# Antibody swaps against a nuclear transport factor 2 family protein

Target, a nuclear transport factor 2 family protein from Woeseia sp.: MSSGNDDKSAITETITMYLDGIRKHDTKLVSAAFHPQAILSSHYEEEFSIVPAARSIVDYMNTTPPATESSPDFSGEILSIEQKGTIATAVIAENALEGLNFTTYFHLHKVDGNWLISSKATYGEPV

Starting Fv, numbered sequentially along the heavy chain (HC) and light chain (LC): VH: QVQLVQSGAEVKKPGASVKVSCKASGYDFTVGYLHWVRQAPGQGLEWMGWIYPLRGITNYAQKFQGRVTMTRDTSISTAYMELSRLRSDDTAVYYCARRLQGSPAAPLVAHFYWGQGTLVTVSS VL: DIQMTQSPSSLSASVGDRVTITCRASQSDITSVNWYQQKPGKAPKLLIYATSKLKSGVPSRFSGSGSGTDFTLTISSLQPEDFATYYCQQVYDYPFTFGQGTKVEIK

Structure prediction before any mutation:
Amino acid sequence: MSSGNDDKSAITETITMYLDGIRKHDTKLVSAAFHPQAILSSHYEEEFSIVPAARSIVDYMNTTPPATESSPDFSGEILSIEQKGTIATAVIAENALEGLNFTTYFHLHKVDGNWLISSKATYGEPV
Amino acid sequence: QVQLVQSGAEVKKPGASVKVSCKASGYDFTVGYLHWVRQAPGQGLEWMGWIYPLRGITNYAQKFQGRVTMTRDTSISTAYMELSRLRSDDTAVYYCARRLQGSPAAPLVAHFYWGQGTLVTVSS
Amino acid sequence: DIQMTQSPSSLSASVGDRVTITCRASQSDITSVNWYQQKPGKAPKLLIYATSKLKSGVPSRFSGSGSGTDFTLTISSLQPEDFATYYCQQVYDYPFTFGQGTKVEIK
């Protein structure tokens, strides 16, 4: 039986894998942080969508420059983690990413011993 | 609302250069990507490249590499596309098109708003 | 470059007809295709993005589908304002190539 500190450390590792994937332009790291069926919901200028999270992020990354070029001041920060048994929520900041600051909500689940992001929602505002 | 207003039609001789402007309003010009696409008379659409206005980063289609220069002036929310060493088959309507903002945090499949187009005619 | 081949090049149809336009990519694993309507002297108008997502304000008679190499635009009941040229565009990899167009004409 894992302690709450062990689980929060594992959740932090999963989120860090995602953030490092963005920072390094490493689509394999990004994809590995998500459950294969994870969803991303977003709202753009009157357009709302729910899409596959990993595939959509990877496809975007493949058609845009690396964050080291487009977003040299990019920083990711975990603001909170709330965990109960095999479920968790996390709030992160993704700052100065292509000219926007994002507040991102994750849901995570422990699946076969691994913490994976099951859903992502995000809100962006100008830097 | 998002608007992209392009400069007026131009007539050029072979060997000259043309610079088309695209003035943006209704959104933060430095957020997102601006693409350039052309259409020869009676023909389909051809992607030329993009500029990222915040950093001035560009990506050009191989066909135009060496002849196209995309620039911007963020102080007046205006992008420019310059095509040099013009030839008759460069006669086309040139469009700027804004890729709706996305990011790895909130990825957006390439969804575009278009300018009205600028006819460039290259003739002797 | 990824080639997008539209079919047919043109078609004649009557108001009320169901119209289907197809677009075939030269490689598999294309994840996203846009569809545009263009009328003479006008910029292309986005109808469908992300293969099947209807752009806000576009009538629901337009729909898109497909995956891999084969993509389809359907107009369920053609209206007088729908006579135009239609283009697909793959937005998977640069250059973001377009199909050659399909002209939809009144019968």
């Amino acid at each position: 039986m894992s302690s709450g500190n062990d689980d929060k450390s594992a959740i932090t590792e999963t989120i860090t894998m995602y953030l490092d994937g963005i920072r390094k332009h490493d689509t394999k790291l990004v994809s590995a942080a998500f459950h294969p069926q994870a969803i991303l919901s977003s709202h753009y200028e009157e357009e709302f969508s729910i899409v596959p999270a990993a595939r959509s992020i990877v496809d975007y990354m493949n058609t845009t420059p690396p964050a080291t070029e487009s977003s040299p001041d990019f920083s990711g920060e975990i603001l909170s983690i709330e965990q109960k048994g095999t479920i968790a929520t996390a709030v992160i900041a993704e700052n100065a990413l292509e000219g926007l600051n994002f507040t991102t909500y994750f849901h995570l689940h422990k699946v076969d011993g691994n913490w994976l992001i099951s859903s992502k929602a995000t809100y962006g505002e100008p830097v | 609302q998002v608007q992209l207003v392009q400069s007026g039609a131009e007539v050029k001789k072979p060997g000259a250069s043309v610079k088309v402007s695209c003035k943006a309003s209704g959104y933060d010009f430095t957020v997102g990507y601006l693409h350039w696409v052309r259409q020869a008379p009676g023909q389909g659409l051809e992607w030329m490249g993009w500029i990222y206005p915040l950093r001035g980063i560009t990506n050009y289609a191989q066909k135009f590499q060496g002849r196209v220069t995309m620039t911007r002036d963020t102080s007046i929310s205006t992008a420019y596309m310059e095509l040099s060493r013009l030839r008759s088959d460069d006669t086309a309507v040139y469009y700027c098109a804004r890729r709706l903002q996305g990011s790895p945090a909130a990825p957006l499949v390439a969804h575009f708003y278009w300018g009205q187009g600028t006819l460039v005619t290259v003739s002797s | 470059d990824i080639q997008m081949t539209q079919s047919p090049s043109s078609l004649s149809a009557s108001v009320g007809d169901r119209v289907t336009i197809t677009c075939r990519a030269s490689q598999s694993d294309i994840t996203s295709v846009n569809w545009y309507q263009q009328k003479p002297g006008k910029a292309p108008k986005l109808l469908i993005y992300a293969t099947s997502k209807l752009k806000s304000g576009v009538p629901s008679r337009f729909s898109g589908s497909g995956s891999g190499t084969d993509f389809t635009l359907t107009i369920s009941s053609l209206q007088p304002e729908d006579f135009a040229t239609y283009y697909c565009q793959q937005v998977y990899d640069y250059p973001f190539t377009f199909g050659q167009g399909t002209k939809v004409e009144i019968k």

All structures and binding changes here were predicted by computer, not measured in the lab.

## Design 1: HC R98K+S103I+P107T, LC Y94L

The predicted effect was neutral, so the starting Fv remained the running best. In CDR-H3, K98 lost arginine's salt bridge to target E45, T107 gave up most of proline's contact with target L40, S56, I57 and Y60, and I103 stayed against target F102. LC L94 still touched target T63, without tyrosine's hydrogen bond. The contacts did not explain why these losses were tolerated.

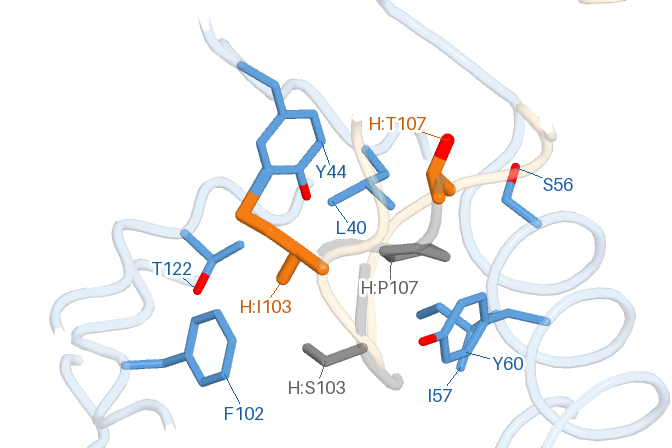
HC P107T+S103I near target L40, Y60 and F102, with old side chains gray, new ones orange and target residues blue. These views use one predicted model apiece and draw its polar contacts as dashes; the text follows the consensus of the predictions, so the two can differ.

## Design 2: HC D28T+G102P+P104S, LC K53Q

These swaps were predicted to stabilize the complex and made the new running best. HC P102 traded glycine's backbone hydrogen bond to target Y60 for contact with target Y44 and F102, aromatic partners that suit a proline ring. HC S104 left most of a hydrophobic patch (target I22, Y60, M61 and L97) but hydrogen-bonded through its backbone to target E98. HC T28 settled against target P126, and LC Q53 bonded to the backbone of target I50. No swap could be credited alone.

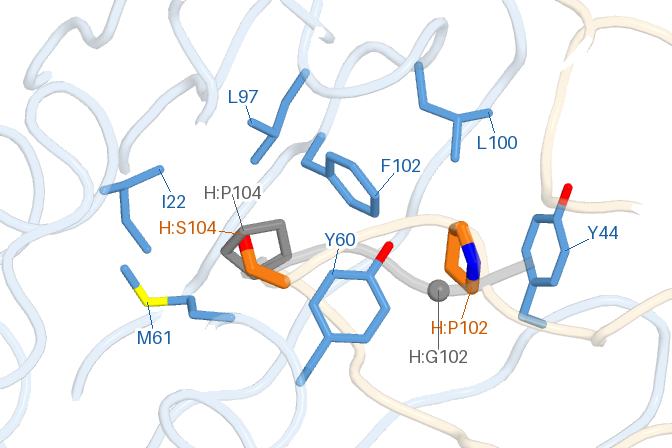
HC P104S+G102P among target I22, Y44, Y60, M61, L97 and F102.

## Design 3: HC L100E, LC F96Y

This pair was predicted to destabilize the complex and was dropped. HC L100 had rested on target Y44 and E45, whereas glutamate only grazed Y44 and E47. A negative charge beside those glutamates was probably unfavorable, outweighing the hydrogen bond from LC Y96 to target T63.

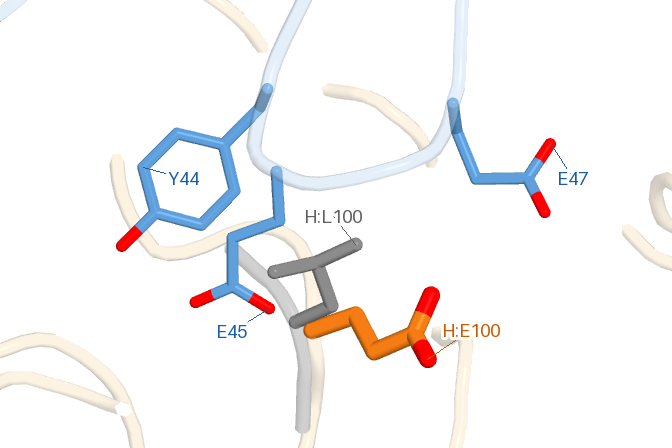
HC L100E beside target Y44, E45 and E47.

## Design 4: HC R98S+P102M, LC Q53L+V91M

Predicted stability hardly moved, and design 2 stayed the running best. HC S98 lost the salt bridge to target E45, and LC L53 lost the bond to target I50. HC M102 lay against target Y44 and L100, while LC M91 remained marginal. A new hydrogen bond from HC S104 to target E94 may have compensated.

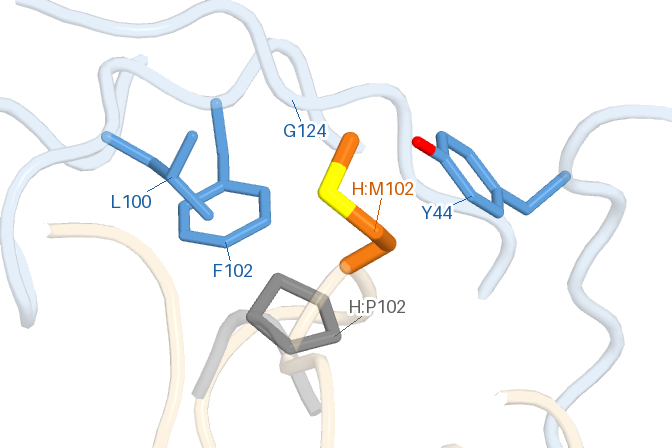
HC P102M near target Y44, L100 and F102.

## Design 5: HC Y52F, LC Y94L

The predicted effect was positive, and both swaps were carried forward. In CDR-H2, F52 kept tyrosine's contacts with target S70 and E98, suggesting that the ring sufficed. In CDR-L3, L94 stayed against target T63 but lost the hydrogen bond to its backbone. The gain may have come from small adjustments nearby: HC I57 reached target S70, and the HC S103 backbone bonded to target Y60.

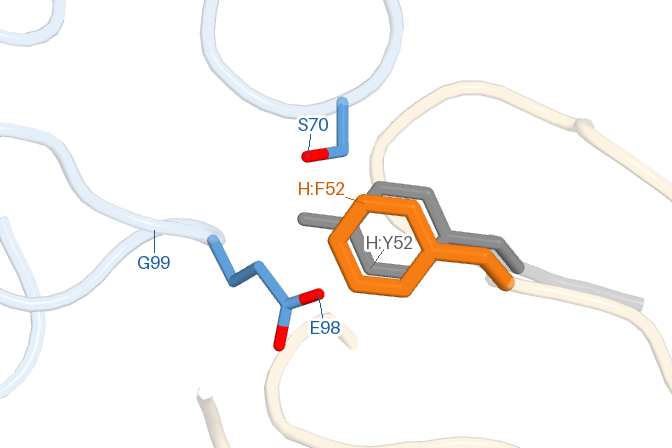
HC Y52F beside target S70, E98 and G99.

## Design 6: HC Q101H+P102G+S104P+V109I

No real change was predicted, leaving design 5 as the running best. H101 reached target Y44 and L100, and P104 returned to target I22 and L97. However, G102 lost the backbone bond that proline had by then formed with target Y60, and I109 only brushed the target. Gains and losses may have cancelled.

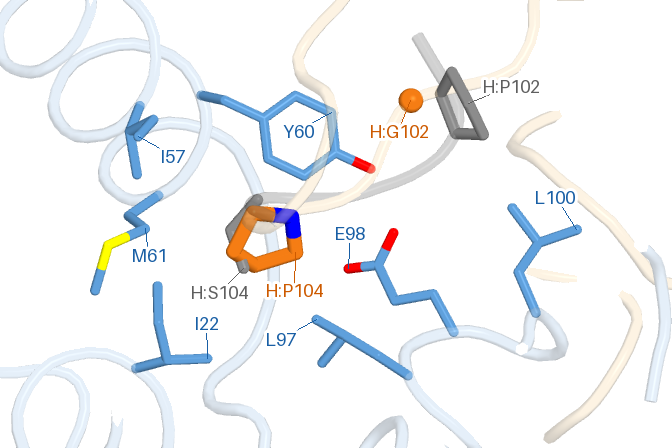
HC S104P+P102G near target I22, Y60, L97 and E98.

## Design 7: HC V109T, LC D29W+T31N

This set was also predicted to be neutral and was not kept. In CDR-L1, N31 did threonine's job, touching target R55 and hydrogen-bonding to target D59, as another small polar residue plausibly would. LC W29 found no lasting partner, and HC T109 stayed peripheral.

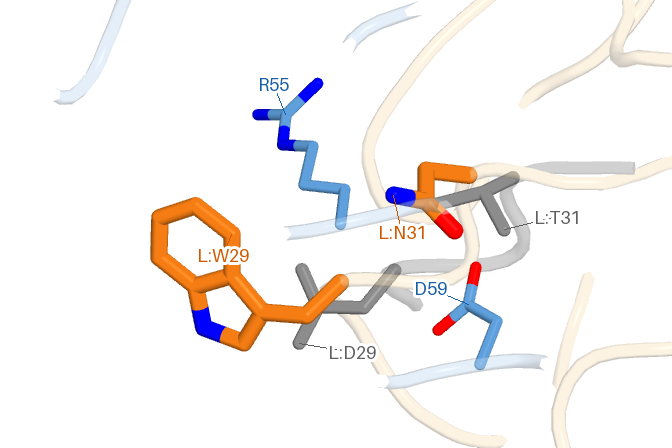
LC T31N+D29W with target R55 and D59.

## Design 8: HC F52Y+L108F+V109F, LC D29F

Stability was predicted to stay level, so design 5 stood. HC F108 met target S49 instead of Y44, and HC F109 reached the target helix at S56, D59 and Y60. HC Y52 kept the same partners, and LC F29 had none. The added aromatic contact brought no net benefit, perhaps because HC Y33 no longer rested against target E98.

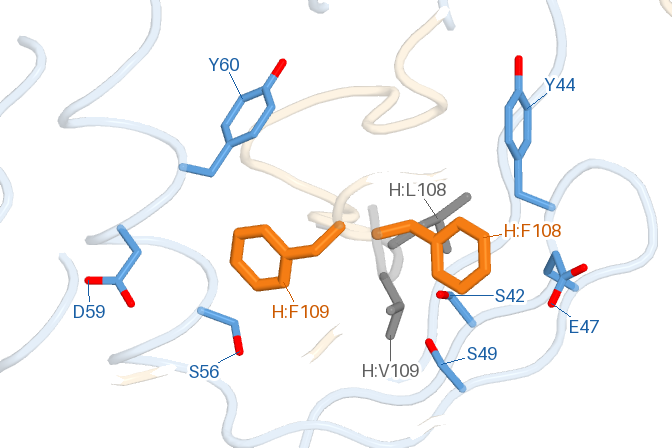
HC L108F+V109F near target Y44, S49, S56, D59 and Y60.

## Design 9: HC Y33H+L54F+I57F+Y113M

The predicted effect was negative, and the swaps were discarded. In CDR-H1, Y33 had covered target T64, P65 and E98 while hydrogen-bonding to E98; the shorter histidine touched target Y60 instead. That seemed the likeliest cost, since F57 kept isoleucine's partners, F54 gained target G99, and M113 gave up only a faint contact.

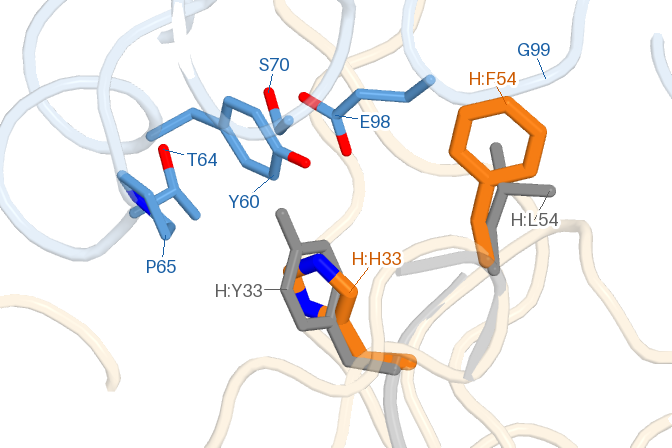
HC Y33H+L54F near target Y60, T64, P65, E98 and G99.

## Design 10: HC Y33T+R55L+P102D

These swaps were predicted to destabilize the complex strongly and were rejected. Of tyrosine's partners, T33 retained only target P65. L55 kept target S70 but lost P72. D102 hydrogen-bonded to target S42 rather than Y60 and put a charge against target Y44, not far from the acidic loop. Any of these could have contributed.

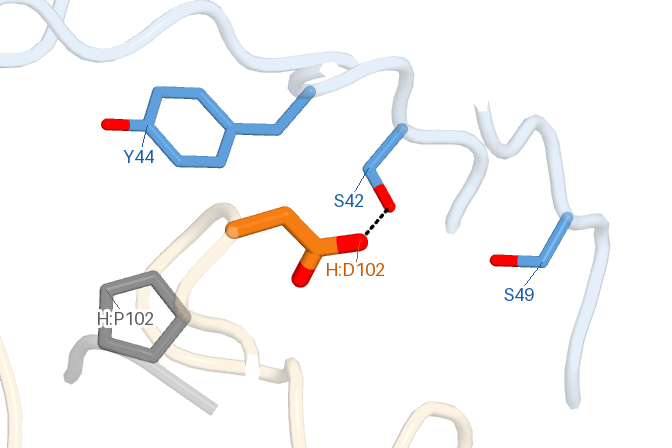
HC P102D near target S42, Y44 and S49, with the old binder overlaid on the new pose.

## Design 11: HC Y33P+A105S, LC D29S

A large negative effect was predicted, and design 5 remained the running best. HC P33 had no lasting target contact, and HC F52 shifted from target S70 and E98 to T64 and P65. HC S105 added hydrogen bonds to target E94 and K120, and LC S29 stayed out of contact. Losing the tyrosine was again the leading suspect, though it was never swapped alone.

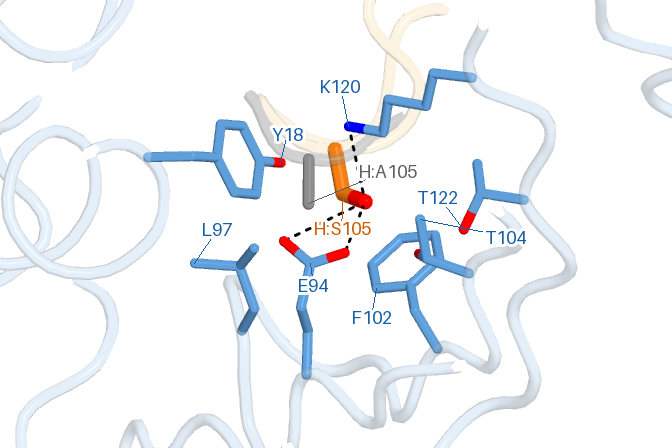
HC A105S near target E94, F102 and K120.

## Design 12: HC V31G, LC S56E+Y92R

This combination was predicted to destabilize the complex and was dropped. HC G31 lacked the side chain that had rested on target L100. In CDR-L2, E56 lost serine's hydrogen bonds to target E47, plausibly through charge repulsion. LC R92 only skimmed target D59, where tyrosine had packed, and formed no salt bridge.

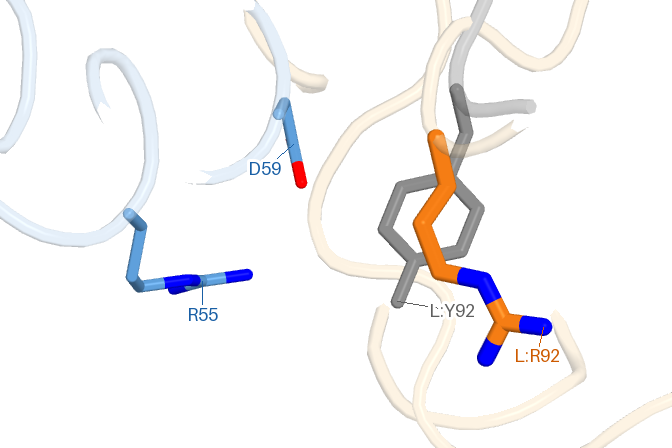
LC Y92R near target R55 and D59.

## Design 13: HC I57Y+L108R, LC S56I

The predicted effect was strongly negative, so nothing was carried forward. HC Y57 kept target E69 but lost P65 and S70. LC I56, with no hydroxyl, lost the bonds to target E47. HC R108 left target Y44 and bonded to the backbone of target S42 and E47, but burying its charge may have cost more than that returned.

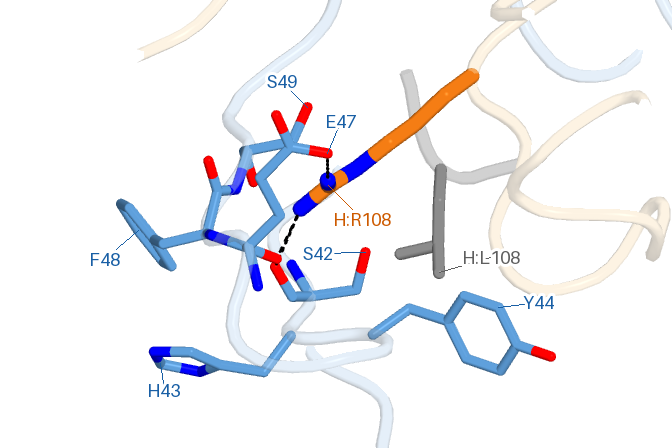
HC L108R beside target S42, Y44, E47 and S49.

## Design 14: HC Q101H+P102G+L108V, LC D29I

Predicted stability was essentially unchanged, and design 5 stayed. HC H101 gained target Y44 as HC V108 lost it, and HC G102 made only light contacts. LC I29 had no steady partner, but LC I30 and S32 took over target R55 and D59 from LC T31. These exchanges apparently balanced.

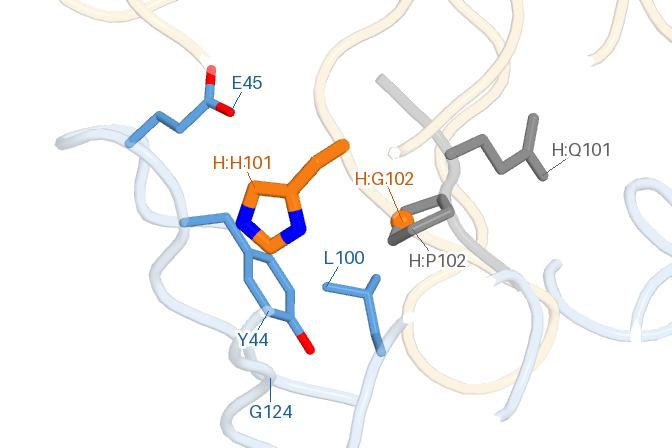
HC Q101H+P102G near target Y44, E45 and L100, with the old binder overlaid on the new pose.

## Design 15: HC Q101W+S103M+V109N

These CDR-H3 swaps were predicted to stabilize the complex and became the running best. Glutamine had hardly engaged the target, whereas the broad ring of W101 spread over strand residues S42, Y44, E47 and S49. M103 reached the target's I22, Y60, M61 and L97 patch, a good match for a flexible nonpolar chain, while keeping the backbone bond to Y60. N109 hydrogen-bonded to target T63. Their separate contributions were not resolved.

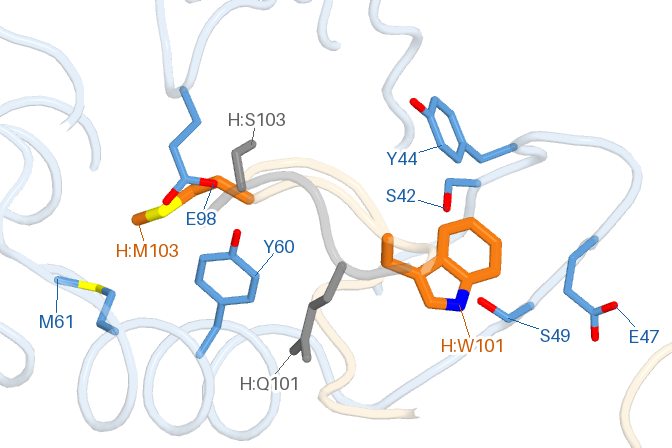
HC S103M+Q101W near target S42, Y44, E47, S49, Y60 and M61.

## The final design

Design 15 was the overall best, with a confidently modelled interface and much greater predicted stability than the start. It carried HC D28T+Y52F+Q101W+G102P+S103M+P104S+V109N and LC K53Q+Y94L.

Final sequence: VH: QVQLVQSGAEVKKPGASVKVSCKASGYTFTVGYLHWVRQAPGQGLEWMGWIFPLRGITNYAQKFQGRVTMTRDTSISTAYMELSRLRSDDTAVYYCARRLWPMSAAPLNAHFYWGQGTLVTVSS VL: DIQMTQSPSSLSASVGDRVTITCRASQSDITSVNWYQQKPGKAPKLLIYATSQLKSGVPSRFSGSGSGTDFTLTISSLQPEDFATYYCQQVYDLPFTFGQGTKVEIK

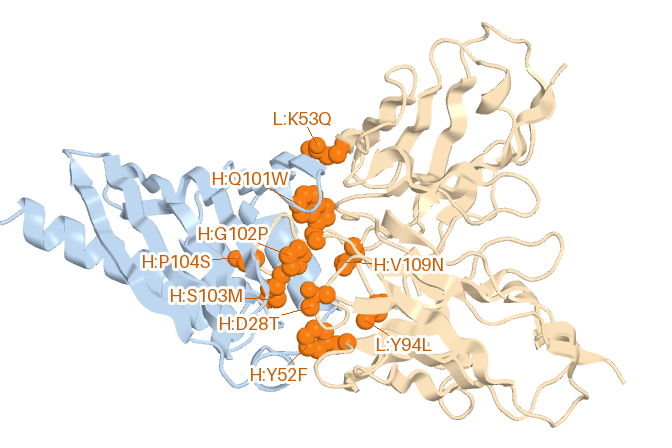
The final complex, with the target pale blue, the binder pale orange and side chains that differ from the start as orange spheres.

## What the predictions favored

With swaps always grouped, the preferences at single positions were inferences. The predictions favored a CDR-H3 with a large aromatic at HC 101 over the target's Y44 strands, a long hydrophobe at HC 103 in the I22/Y60/M61/L97 patch, and leucine at HC 100. Around this core, they favored tyrosine at HC 33 bridging target P65 and E98, an aromatic at HC 52, and small polar residues at LC 56 and LC 31 for target E47 and D59.

Changes to avoid were replacing HC Y33 or LC S56, placing acids near target E45 and E47, and putting arginine at HC 108. LC 29 offered no steady contact, and the HC R98 salt bridge appeared dispensable.